# Substitutions in a nanobody against an Aliiglaciecola N-acetyltransferase domain-containing protein

Target: MSCTGTLVAQTERLNIRKVTTAEAFFILELVNDPDWIRHIGDRDIHNQADARRFIEDGPFVSYQKNGFGLYVFCDNRKNRPMGVCGMLQRTFLDAPDIGYAILPAYRRKGFTFEACQGVLQADCQRLGLKKVHAIISKENTQSINLIERLGFTFTKVIQHQQTDTLLYSFFK

Starting nanobody: EVKLVESGGGLVQPGGSLRLSCAASGSIFKFDYMGWYRQTPGKQRDLVADIYDGGSTNYGDSVKGRFTISRDNTKNTVYLQMNSLKPEDTAVYYCYGDFPMGGNYWGQGTQVTVSS

The site spanned a helical face of the target (W36, F54, D57, V61), the nearby R43 loop, and loops around T91 and Q161. CDR1 and CDR3 covered the helical face, while CDR2 reached toward target H160–Q162. Residues are numbered sequentially along each chain, without an antibody scheme, and belong to the binder unless labelled as the target's.

All structures and effects here came from structure prediction, so real binding may differ. Each mutant was built on and compared with the reference, the best design up to that point.

## G54N, Y96L, G103K

In CDR3, Y96 packed on target T91 and G103 skimmed target D57, G58, V61 and S62. G54 in CDR2 grazed target Q162. Together the substitutions were predicted to impair binding severely. No reliable pose emerged, so contacts could not explain the loss, though lysine may have been too large for position 103.

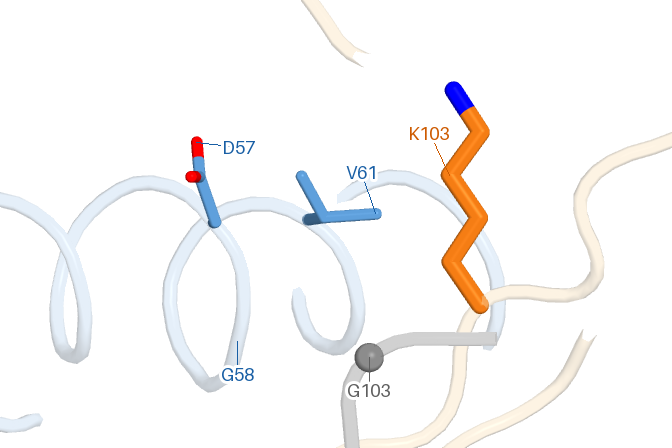
G103K beside target D57, G58 and V61, with the old side chain gray, the new one orange and target residues blue. Dashes in these pictures mark polar contacts in a single prediction; the text counts only contacts that most of the models share.

## I28K, D32W

In CDR1, I28 lay against target R53 and D32 formed a salt bridge with target R43. Predicted binding stayed about the same. K28 paired with target D50, and W32 packed on target R90 and F92. The new contacts may simply have offset the old, and the reference was kept.

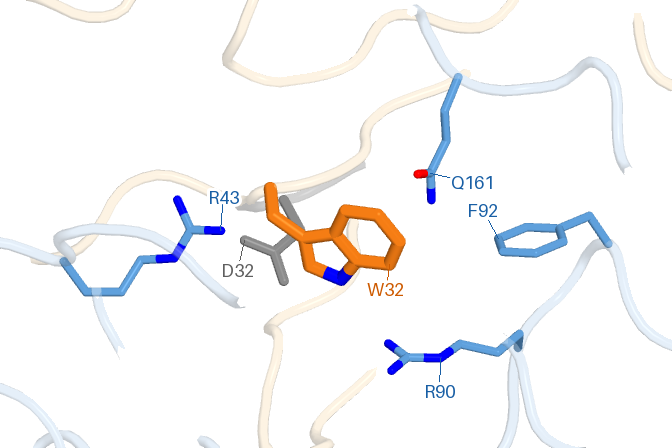
D32W with target R43, R90, F92 and Q161.

## Y52F, F99L

Y52 in CDR2 rested on target H160 and Q161, and F99 in CDR3 on target D57. This pair was predicted to improve binding and became the reference. F52 added target F92 to its contacts, while L99 still met target D57. Removing the hydroxyl may have favored aromatic packing, although neither substitution was tested alone.

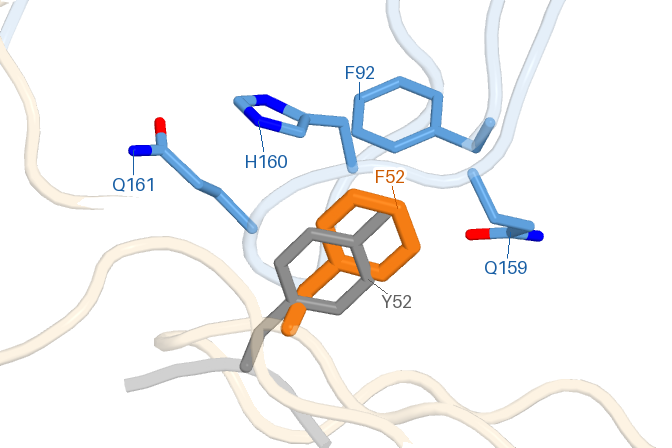
Y52F with target F92, Q159, H160 and Q161.

## Y33L, G54N, G103A

Y33 in CDR1 packed on target T91 and F92, G54 now made a backbone hydrogen bond to target Q162, and G103 barely met the helix. The model predicted impaired binding. A103 packed on target G58 and V61, but N54 lost the hydrogen bond, and both L33 and framework Y37 lost target T91. A looser hold on that loop probably contributed.

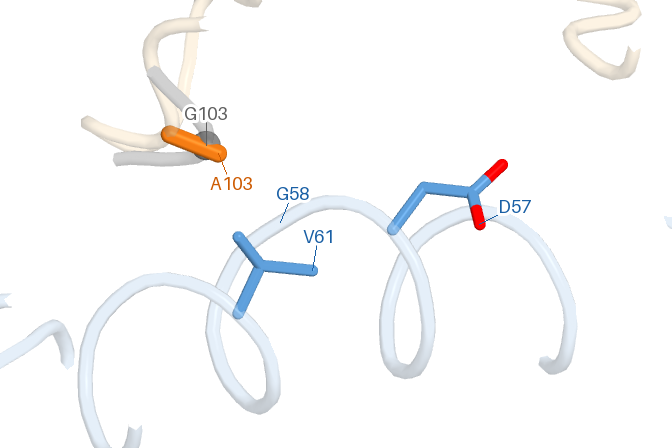
G103A with target D57, G58 and V61.

## F29W, Y33F

F29 in CDR1 sat against target I45, R53 and F54, while Y33 covered target T91 and F92. Here too, binding was predicted to be impaired. W29 gained a hydrogen bond to target D57, but F33 kept only target F92, and Y37 lost its hydrogen bond to target T91. The tyrosine hydroxyl may have helped seat this region.

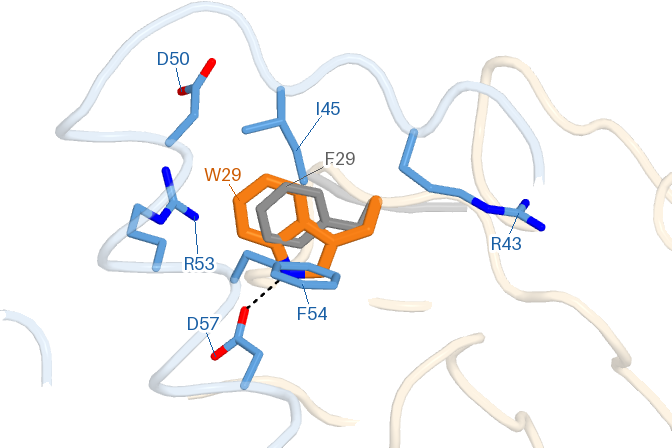
F29W with target R43, I45, D50, R53, F54 and D57.

## S56G, D98E, M101W

S56 in CDR2 brushed target Q159, Q161 and Q162. In CDR3, D98 hardly touched target Q89 and R90, and M101 packed on target W36, F54, P59 and L70. The prediction was improved binding, making this the new reference.

E98, one methylene longer, formed a salt bridge with target R90. W101 packed on target W36, R43 and F54 and hydrogen-bonded to the last one's backbone. P100 gained packing on target I40 and a backbone hydrogen bond to target R90, while G56 stayed peripheral. Better anchoring of CDR3 was the likely reason, with the credit shared.

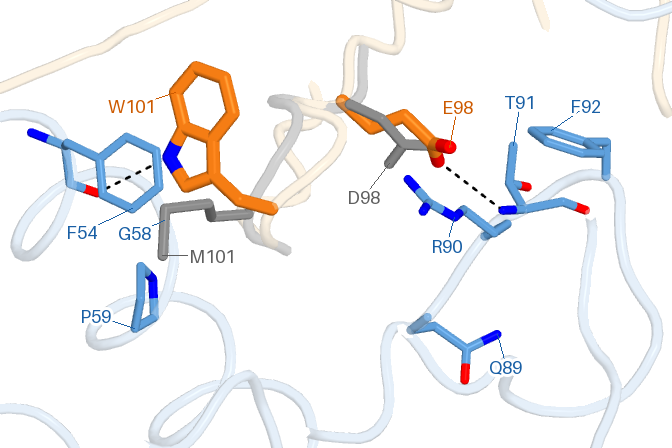
M101W and D98E with target F54, G58, P59 and Q89–F92.

## D32Q, W101I

D32 paired with target R43 and hydrogen-bonded to target Q161, and W101 lay against target W36, R43 and F54. Replacing both was predicted to impair binding. Q32 made only glancing contacts. I101 packed much as methionine had, but could not donate the indole's hydrogen bond. Lost polar contacts plausibly accounted for the decline.

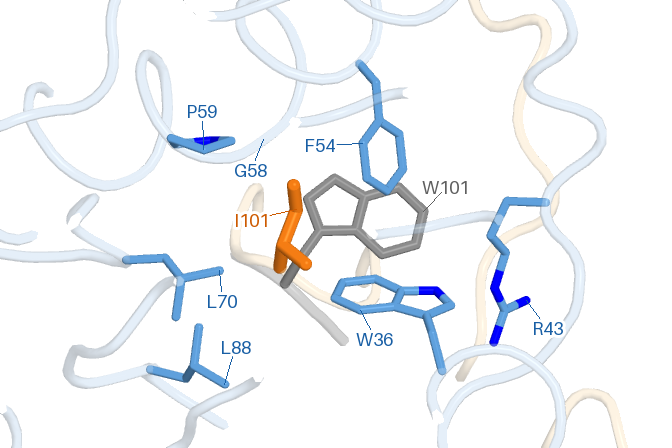
W101I with target W36, R43, F54, G58, P59, L70 and L88.

## I28K, E98F

I28 packed on target R53, and E98 held the salt bridge to target R90. Impaired binding was predicted for this mutant. K28 again paired with target D50, while F98 packed on target L88 instead of the arginine. Since I28K had appeared in a neutral mutant, losing the glutamate was the likelier cause.

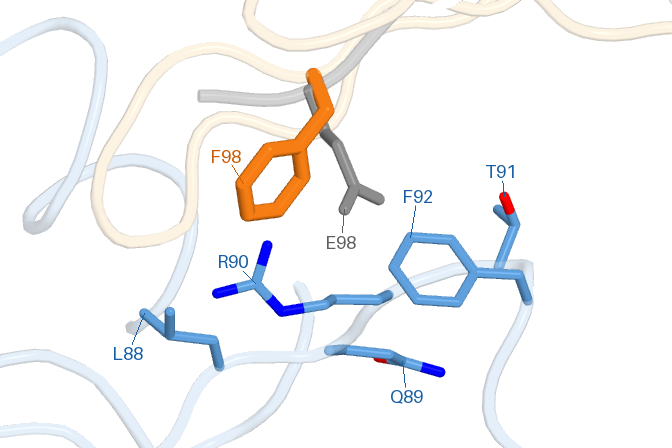
E98F with target L88–F92.

## G26D, F29W

The backbone of G26 in CDR1 hydrogen-bonded to target R53, and F29 packed on target I45, R53 and F54. Little changed in predicted binding, so the reference stood. D26 kept the backbone bond, and W29 again bonded to target D57. Tryptophan thus seemed tolerated, pointing toward Y33F in the earlier loss.

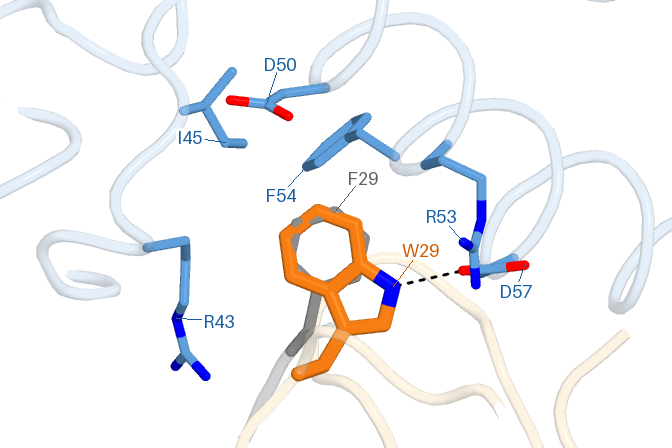
F29W with target R43, I45, D50, R53, F54 and D57.

## F29A, Y33R

These two rings faced target I45, R53 and F54 (F29) and target T91 and F92 (Y33). The substitutions were predicted to impair binding sharply. A29 scarcely reached the target, and G26 lost its bond to target R53. R33 hydrogen-bonded to target T91, but this probably could not replace the missing aromatic packing.

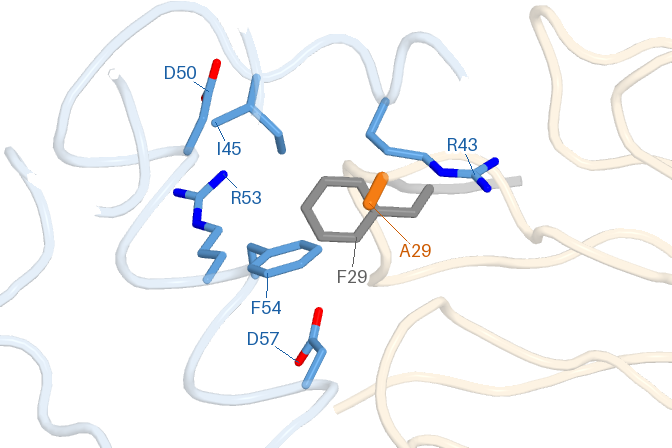
F29A with target R43, I45, D50, R53, F54 and D57.

## G103D, Y105F

G103 lay near target D57 and G58. Y105, at the end of CDR3, packed on target V61 and hydrogen-bonded to the target D57 backbone. Predicted binding was greatly impaired, and the model found no dependable pose. Possible causes were a carboxylate placed near target D57 and the missing tyrosine hydroxyl.

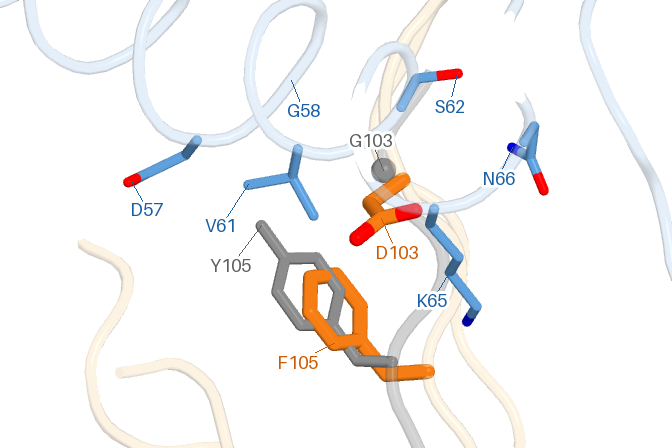
G103D and Y105F with target D57, G58, V61, S62, K65 and N66.

## G102N, N104P

In CDR3, G102 lightly touched the helical face, while N104 hydrogen-bonded to target K65, N66 and Q89. A large impairment of binding was predicted. The pose shifted: N102 packed on target F54, P104 made none of the three bonds, and E98 lost its salt bridge. Removing a flexible glycine and adding a rigid proline may have reshaped the loop.

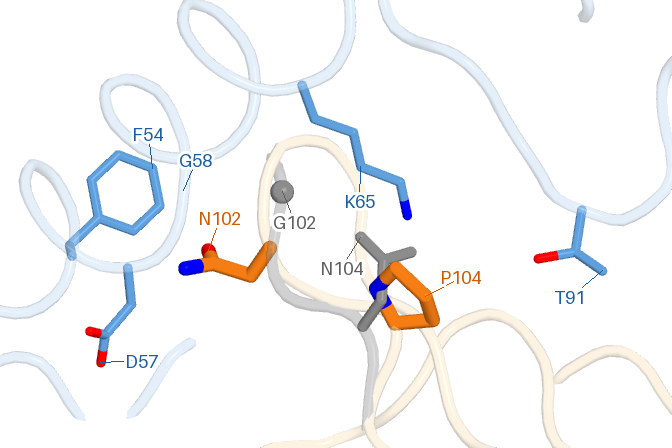
G102N and N104P with target F54, D57, G58, K65 and T91, the old binder laid onto the new pose.

## D32K, W101F

D32 engaged target R43 and Q161, and W101 packed on target W36, R43 and F54. This combination was predicted to impair binding heavily. K32 put a positive charge near target R43 and made little contact. F101 lost target W36 and the hydrogen bond to the target F54 backbone, suggesting that an aromatic ring alone was insufficient.

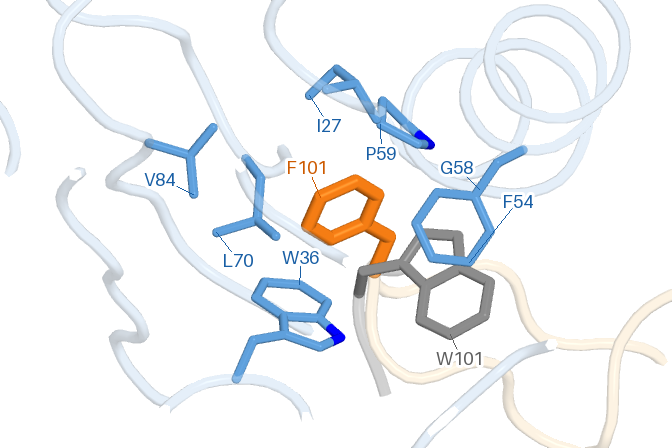
W101F with target I27, W36, F54, G58, P59, L70 and V84.

## G54I, Y96R, L99M

G54 grazed target Q162, Y96 packed on target T91, and L99 packed on target D57. Binding was predicted to be strongly impaired. I54 found no steady partner and M99 barely reached target D57. R96 hydrogen-bonded to target T91, but Y33 lost that loop, perhaps displaced by the long, charged side chain.

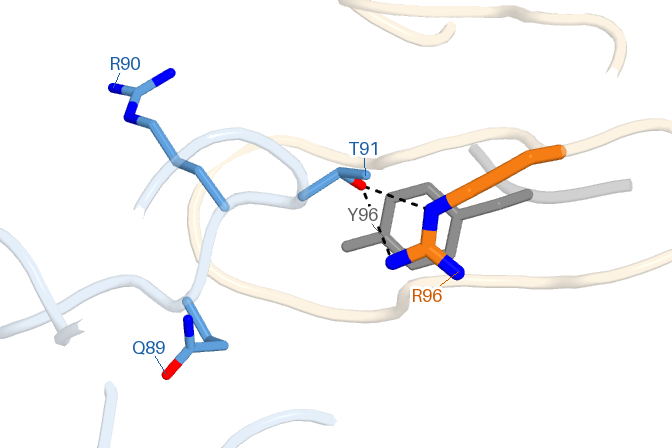
Y96R with target Q89, R90 and T91.

## D32Y, G54D

D32 bonded to target R43 and Q161, while G54 only skimmed target Q162. The pair was predicted to improve binding and replaced the reference. Y32 packed on target F92 and H160 and hydrogen-bonded to the histidine. D54 packed on target Q161 and Q162, making two hydrogen bonds with the latter. D53 took over both former partners of D32, so the mutant apparently gained contacts without sacrificing the salt bridge.

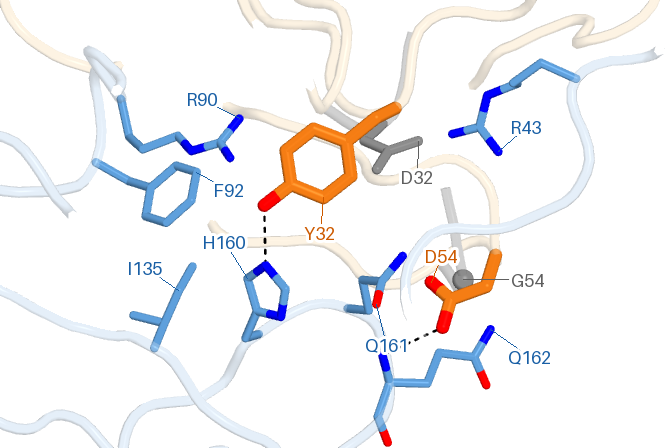
D32Y and G54D with target R43, R90, F92, I135 and H160–Q162.

## G55Y, Y105I

G55 in CDR2 just touched target Q162, and Y105 contacted target V61 and the target D57 backbone. The model predicted substantially impaired binding. Y55 added no firm contact, I105 lost both partners, and W101 lost its hydrogen bond. Y105 probably helped hold CDR3 against the helix.

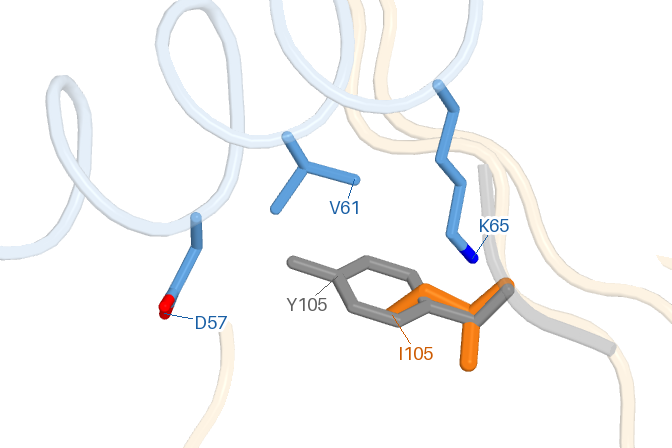
Y105I with target D57, V61 and K65.

## What the predictions favor

The best design carried D32Y, Y52F, G54D, S56G, D98E, F99L and M101W. It had a confidently modelled interface and was predicted to bind far better than the starting nanobody.

Final nanobody: EVKLVESGGGLVQPGGSLRLSCAASGSIFKFYYMGWYRQTPGKQRDLVADIFDDGGTNYGDSVKGRFTISRDNTKNTVYLQMNSLKPEDTAVYYCYGELPWGGNYWGQGTQVTVSS

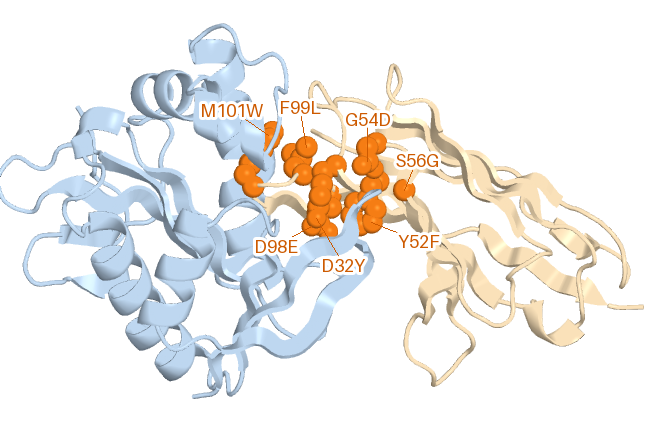
The final complex, with the target pale blue, the binder pale orange and the substituted side chains as orange spheres.

On the helical face, the predictions favored a large aromatic at 29, tryptophan at 101, and the hydrogen bonds of N104 and Y105. Around target T91 and F92, they favored tyrosines at 32, 33, 37 and 96 and phenylalanine at 52. Acidic side chains suited target R90 (E98), R43 (D53) and Q161–Q162 (D54).

Substitutions always came in groups, so individual preferences remain inferences. The predictions argued against shrinking F29, replacing Y33, Y96, W101 or Y105, and putting lysine at 32, proline at 104 or any side chain at 103.